# Mutating a nanobody against a Roadblock/LAMTOR2 domain

The surface this nanobody covers has two main parts: one face of a helix near the target's N terminus, and a stretch of β-strand with its flanking loops. The target is a Roadblock/LAMTOR2 domain-containing protein from Thermaceae.

Target sequence: MREFEAVLSNLVVEVGGLYAAALGGVDGLMIEGFSRAQAVDLESAVAEHAGLLRATRERYAATMSTPAIQEWLAVGDPIVGYVRPVSDEYFLLCVASPEVNLGQLRLKATQAADVLKGVLS

Starting nanobody: QVQLQESGGGLVQPGGSLRLSCAASGSTSNILFMGWYRQVPGKERELVATINTYGDLNFADSARGRFTISRGNAKNTVYLQMNNLKPEDTAVYYCWSLSGYRYPTDTWGQGTQVTVSS

The two are predicted to dock like this:
Amino acid sequence: MREFEAVLSNLVVEVGGLYAAALGGVDGLMIEGFSRAQAVDLESAVAEHAGLLRATRERYAATMSTPAIQEWLAVGDPIVGYVRPVSDEYFLLCVASPEVNLGQLRLKATQAADVLKGVLS
Amino acid sequence: QVQLQESGGGLVQPGGSLRLSCAASGSTSNILFMGWYRQVPGKERELVATINTYGDLNFADSARGRFTISRGNAKNTVYLQMNNLKPEDTAVYYCWSLSGYRYPTDTWGQGTQVTVSS
Repeated sequence: MREFEAVLSNLVVEVGGLYAAALGGVDGLMIEGFSRAQAVDLESAVAEHAGLLRATRERYAATMSTPAIQEWLAVGDPIVGYVRPVSDEYFLLCVASPEVNLGQLRLKATQAADVLKGVLS
Repeated sequence: QVQLQESGGGLVQPGGSLRLSCAASGSTSNILFMGWYRQVPGKERELVATINTYGDLNFADSARGRFTISRGNAKNTVYLQMNNLKPEDTAVYYCWSLSGYRYPTDTWGQGTQVTVSS
């Protein structure tokens, strides 16, 4: 869908150090993706992060009585992973350089997620 | 393949203006973005301005308000109008395009020197 492509591609181009962005379902299927890095297997990353999001929600509900995850960030080397739920069924995955401006990434990803939520509704 | 040809760089005094042009040729039907990056020696290339196939614009903070980007009638040419130039705008300016679906490919021009010096 061109609306998804436009949002994801604008995000990747706008945020310096962002390698890729994808809209995925919590079932693990990628709806749309945009990647400037050949090394990133975006469909596999979506599937794995969907599994992580489901497991994290379950553990927080069981141990901390908080069922809602608003964002998830894994800062590693050489990859930063960022997940933001778009709805109960969908999430935005961002894959970035460790040199990415995290504040900019979070701000722009939040804005992108809001637009994606509107397109999905 | 896409080929990019820049023109319009040069030496200008502070406060002056330059207009950069970039023409794309070759396999241009799937270009998603065109635009301009710049590079100061010893630093990474940085975004200056981009325009996507839907007409969305993006500017670096340093360029916003002083630079404009536009597309020619055939949509395979982009222009960067740079006004109120400052010494810190001195750099090699590269035309850039991004084409393809899902796993797009960057193409870069050879670069054109812009020097802002009194």

All structures here are models, and every effect on binding is predicted from them rather than measured. Residues are numbered sequentially along each chain, without an antibody numbering scheme.

The target's helix presents Arg2, Glu5, Ala6, Ser9, Asn10, Val13 and Glu14, mostly to the nanobody's CDR1 and CDR2 loops. The strand, from Ile31 to Arg36, is met mainly by CDR3, as are the nearby Met30 and Glu43. Each mutant is built on the baseline, meaning the best design so far, and compared with it. All mutations are in the nanobody.

## Y101I, Y103H and D106P

With Y101I, Y103H and D106P together, predicted affinity falls sharply. In the baseline, Tyr101 rests against the target's Glu5, Tyr103 lies on Ser35 and hydrogen-bonds to the Leu42 backbone, and Asp106 forms a salt bridge with Arg36. Proline cannot supply that charge, but the mutant has no reliable bound model, and the blame cannot be divided.

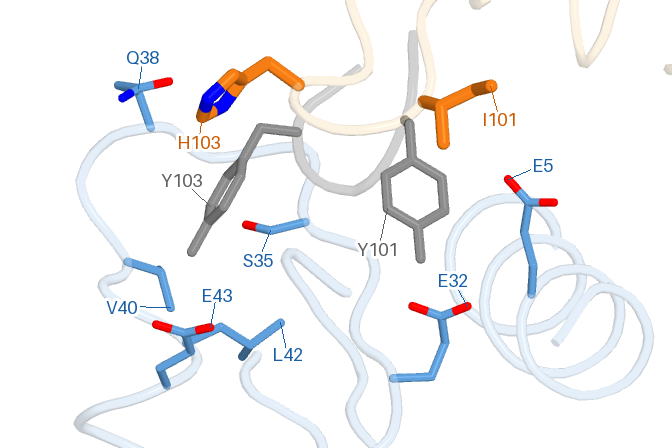
Y103H and Y101I, overlaid on the baseline pose near target Glu5, Ser35 and Leu42, with old side chains gray, new ones orange and target residues blue. Here and below, any dashes link polar atoms that lie close in one sampled model; the text goes by what most predictions agree on, which may be fewer bonds.

## P104Q

P104Q alone makes a much poorer predicted binder. Pro104 sits against the target's Phe34, whereas the glutamine mutant cannot be placed with confidence. A flexible, polar side chain is probably a poor substitute for a compact, nonpolar one beside this aromatic ring.

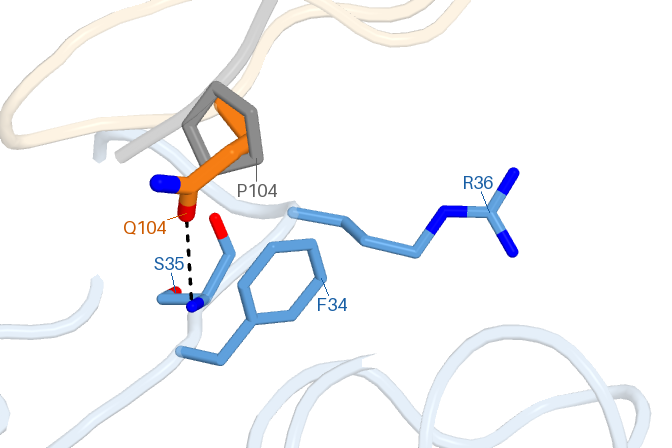
P104Q beside target Phe34, Ser35 and Arg36.

## F33L, R102N and Y103D

The mutant carrying F33L, R102N and Y103D scores far below the baseline. Phe33 normally covers Ser9, Asn10 and Val13 on the target helix. Arg102 touches the target's Met30, forms salt bridges with Glu32 and Glu43, and makes a backbone-to-backbone hydrogen bond with Ser35. No dependable pose emerges. Removing a positive charge and adding a negative one near those glutamates may hurt, though none of the mutations is isolated.

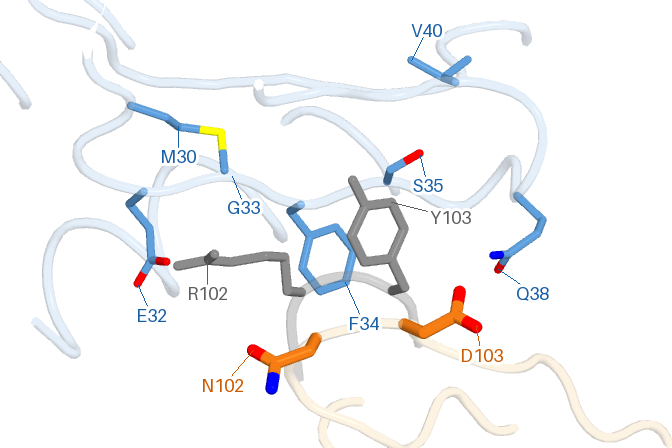
R102N and Y103D, overlaid on the baseline pose near target Met30, Glu32 and Ser35.

## T50R, N52Q and R102Y

Predicted affinity falls steeply with T50R, N52Q and R102Y. Thr50 only grazes the target's Val13, and arginine is much bulkier. Glutamine lengthens the side chain that hydrogen-bonds to the target's Asn10, while tyrosine cannot replace Arg102's salt bridges. Any of these could explain why the binding pose becomes uncertain.

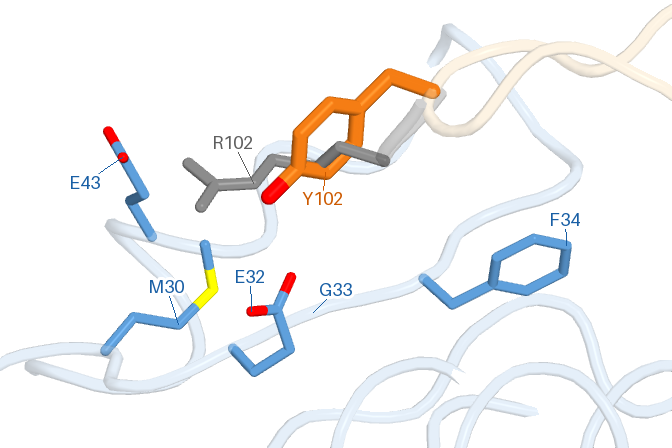
R102Y near target Met30, Glu32 and Glu43.

## Y54E, N58G and R102I

Combining Y54E, N58G and R102I gives a far poorer predicted binder. Tyr54 lies over the target's Arg2 and Ala6 and hydrogen-bonds to Glu5, and Asn58 touches Glu14. The mutant, which has no trustworthy pose, exchanges that ring for an acid, deletes a side chain and again removes Arg102's charge. Their separate costs are unknown.

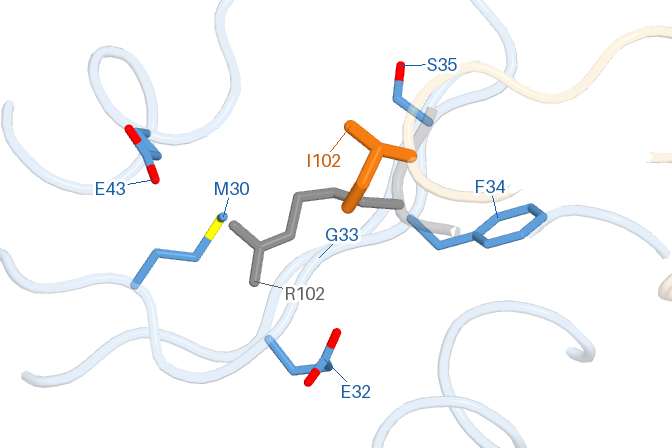
R102I near target Met30, Glu32, Ser35 and Glu43.

## R102N, Y103W and P104Q

R102N, Y103W and P104Q together score well below the baseline. They replace consecutive residues that meet the target's strand, and no convincing complex results. Since P104Q is already damaging alone, this says little about tryptophan at 103.

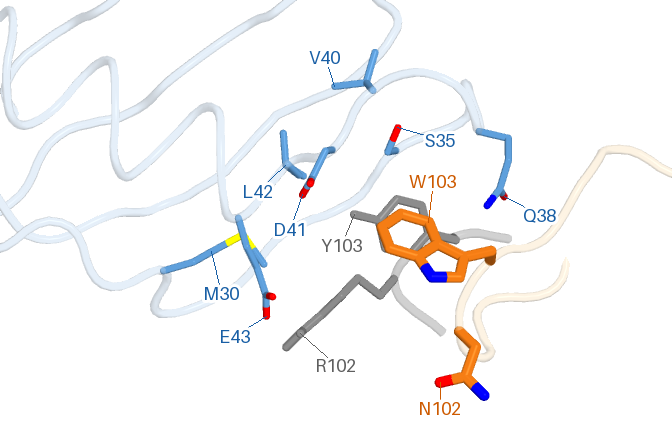
Y103W and R102N, overlaid on the baseline pose near target Met30, Ser35, Leu42 and Glu43.

## F33H

F33H leaves predicted affinity about the same, and the baseline keeps Phe33. Histidine covers the same target residues, Ser9, Asn10 and Val13, and adds a hydrogen bond to Ser9. A flat, polar ring seems to suit this partly polar patch, but an extra hydrogen bond does not guarantee a gain.

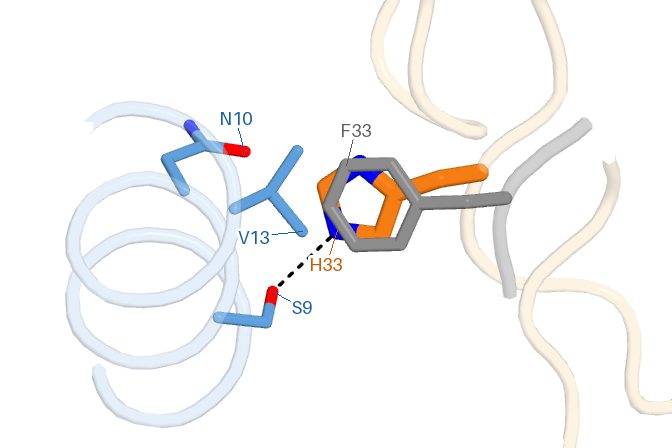
F33H against target Ser9, Asn10 and Val13.

## D106L

With only D106L, predicted affinity falls a long way. Leucine resembles aspartate in shape but has no charge to pair with the target's Arg36. Although the mutant's own pose is unresolved, the lost salt bridge is the likeliest cause.

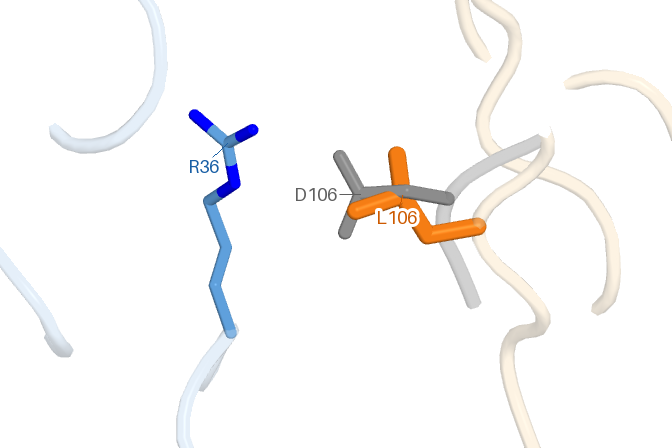
D106L, overlaid on the baseline pose beside target Arg36.

## N58L, R102K and D106N

A much poorer predicted binder results from N58L, R102K and D106N. Leucine replaces a polar neighbor of the target's Glu14, lysine keeps Arg102's charge with a shorter reach, and asparagine neutralizes the partner of the target's Arg36. No pose is reliable. The result is consistent with a need for an acid at 106, without proving it.

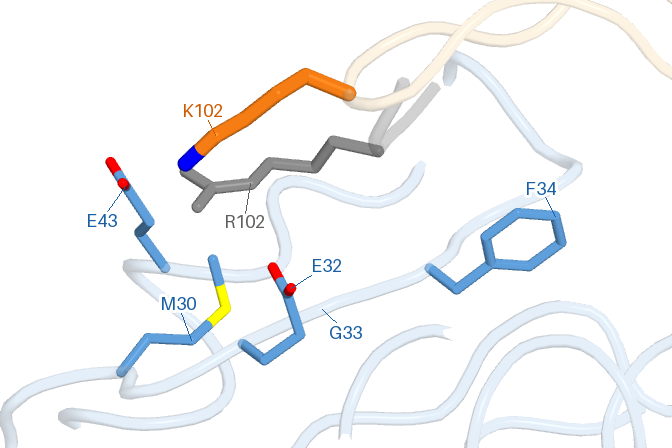
R102K, overlaid on the baseline pose near target Met30, Glu32 and Glu43.

## Y54D, Y101G and R102K

Y54D, Y101G and R102K together score far below the baseline. Both tyrosines that touch the target's Glu5 disappear, one giving way to an acid that could repel it. The complex is too uncertain to show whether this or the lysine matters more.

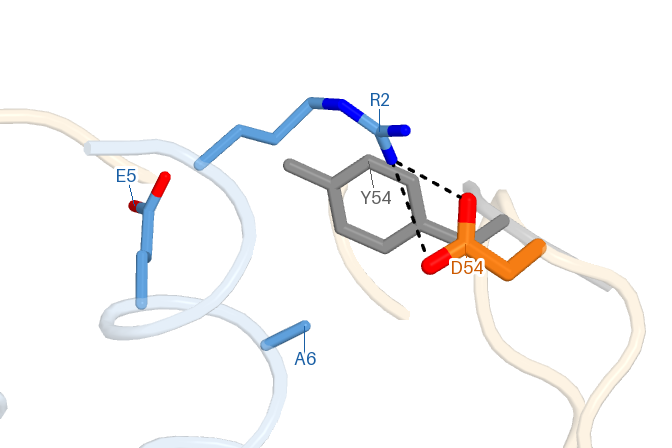
Y54D near target Arg2, Glu5 and Ala6.

## N52I

Predicted affinity falls heavily with N52I. Asn52 hydrogen-bonds to the target's Asn10, which an isoleucine side chain cannot do, and the mutant yields no credible pose. This position probably needs a small polar partner for the helix.

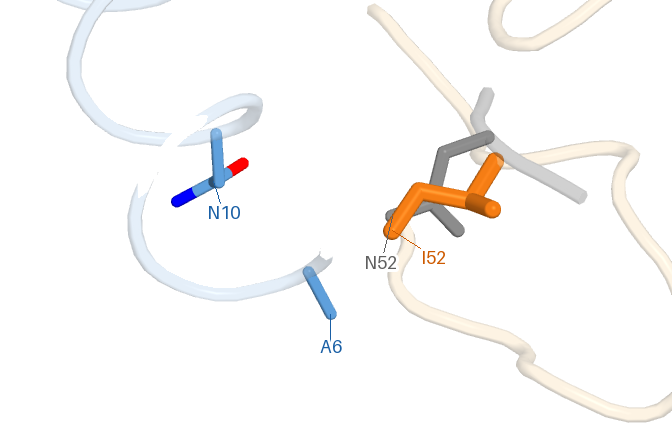
N52I beside target Ala6 and Asn10.

## F33D

F33D is a far poorer predicted binder, with no well-defined complex. Aspartate lacks the flat surface that phenylalanine and histidine lay across the target's Ser9, Asn10 and Val13, and it brings a charge near that nonpolar valine. Polarity therefore seems acceptable here when it comes as part of a ring.

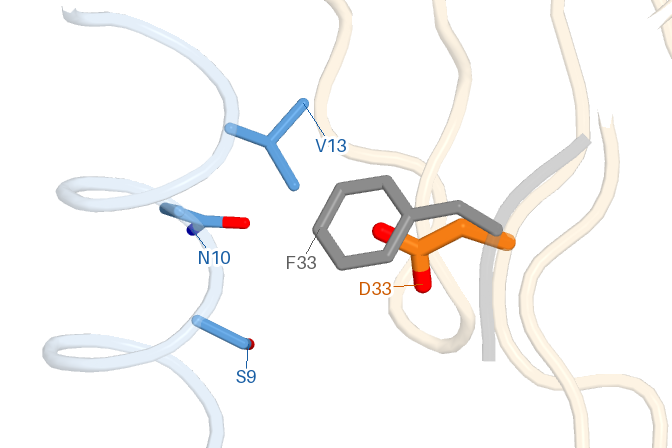
F33D, overlaid on the baseline pose near target Ser9, Asn10 and Val13.

## D56Q, Y103V and P104V

With D56Q, Y103V and P104V, predicted affinity rises, and this mutant becomes the baseline. Gln56 preserves Asp56's hydrogen bond to the target's Asn10. Val103 gives up the tyrosine's bond to the Leu42 backbone and only brushes Ser35, Arg36 and Ala37. Val104 touches Phe34 as proline did, also reaches Arg36, and forms backbone hydrogen bonds with Ser35 and Ala37.

Unlike proline, valine has a backbone NH to donate, and its branched side chain favors an extended conformation. CDR3 may therefore pair better with the target's strand. Glutamine has that NH too, so its earlier result suggests the side chain also matters. Elsewhere, Tyr54 now presses against the target's Glu5, while Asn58 leaves Glu14 and Leu98 leaves Phe34. No single mutation can be credited with the gain.

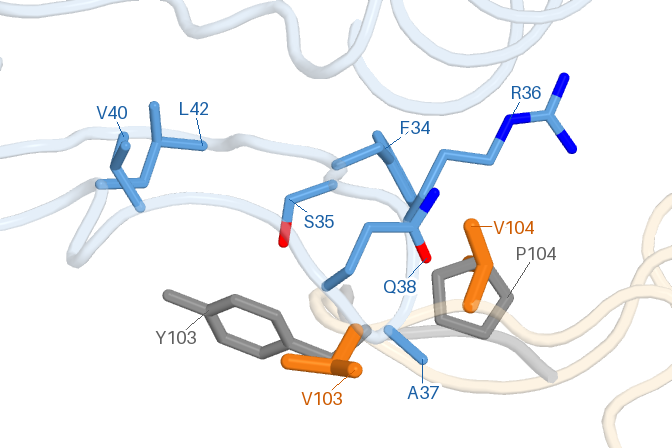
Y103V and P104V alongside target Phe34, Ser35, Arg36 and Ala37.

## V103T

V103T scores far below the new baseline. Threonine swaps a methyl group for a hydroxyl and now contacts the target's Gln38. Meanwhile, Val104 loses its backbone bond to Ala37, Arg102 leaves Met30, and Tyr54 no longer presses on Glu5. Valine's own light contacts do not explain so large an effect, so it may help by positioning the loop.

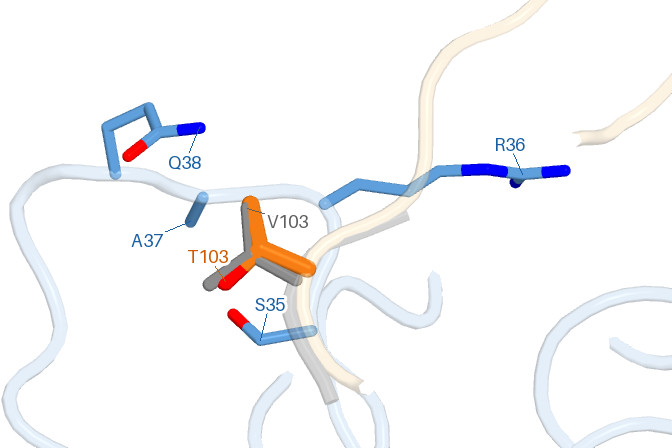
V103T near target Ser35, Arg36, Ala37 and Gln38.

## R102K

On its own, R102K gives a poorer predicted binder. Lysine keeps the backbone bond to the target's Ser35 but loses the Met30 contact and the salt bridges to Glu32 and Glu43. Val104's bond to Ala37 and Tyr54's packing on Glu5 also go. Contacts gained by Asn58 with Glu14, Leu98 with Phe34 and Val103 with Gln38 do not compensate. Arginine's longer reach and broad guanidinium group apparently offer more than charge alone.

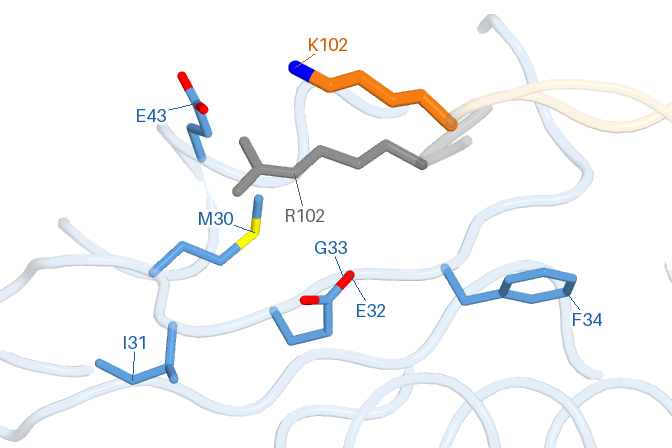
R102K near target Met30, Glu32 and Glu43.

## F33H with Gln56, Val103 and Val104

On this baseline, F33H raises predicted affinity and is kept. As before, histidine retains phenylalanine's contacts with the target's Ser9, Asn10 and Val13 and adds a hydrogen bond to Ser9. The local contacts do not explain why it helps only now, a reminder that a mutation's value can depend on the rest of the design.

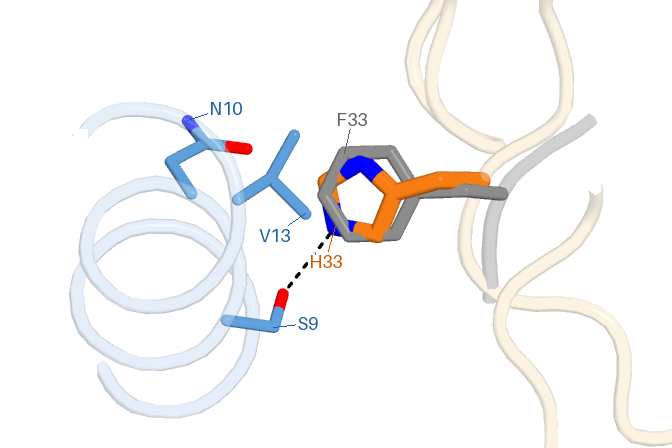
F33H beside target Ser9, Asn10 and Val13.

## The resulting design

The best design carries F33H, D56Q, Y103V and P104V. It is a far better predicted binder than the starting nanobody, although its modelled interface is only moderately confident.

Final nanobody: QVQLQESGGGLVQPGGSLRLSCAASGSTSNILHMGWYRQVPGKERELVATINTYGQLNFADSARGRFTISRGNAKNTVYLQMNNLKPEDTAVYYCWSLSGYRVVTDTWGQGTQVTVSS

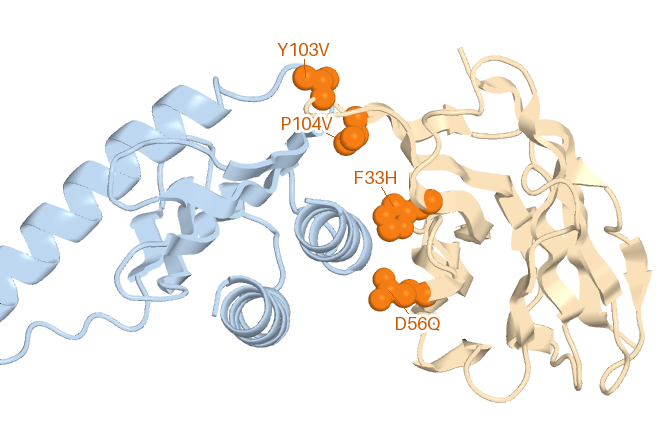
The final complex, with the target pale blue, the nanobody pale orange and side chains that differ from the start shown as orange spheres.

## What this target wants from a binder

Along the helix, the predictions favor a ring at nanobody position 33, with histidine best in the final context, and a hydrogen-bonding asparagine at 52 facing the target's Asn10. Gln56 also bonds to Asn10, Tyr54 covers Arg2 and Ala6, and Trp96 rests on Val13, though their individual contributions are untested.

Along the strand, they favor backbone pairing through nanobody residues 102 and 104, with valines at 103 and 104 and Leu32 against the target's Phe34. Complementary charges flank this pairing. Arg102 reaches the target's Glu43, though its bridge to Glu32 is absent from the final model, and Asp106 pairs with Arg36.

The predictions argue against aspartate at 33, nonpolar replacements at 52 or 106, and glutamine in place of Pro104. Even seemingly conservative swaps, lysine for Arg102 and threonine for Val103, are predicted to weaken binding.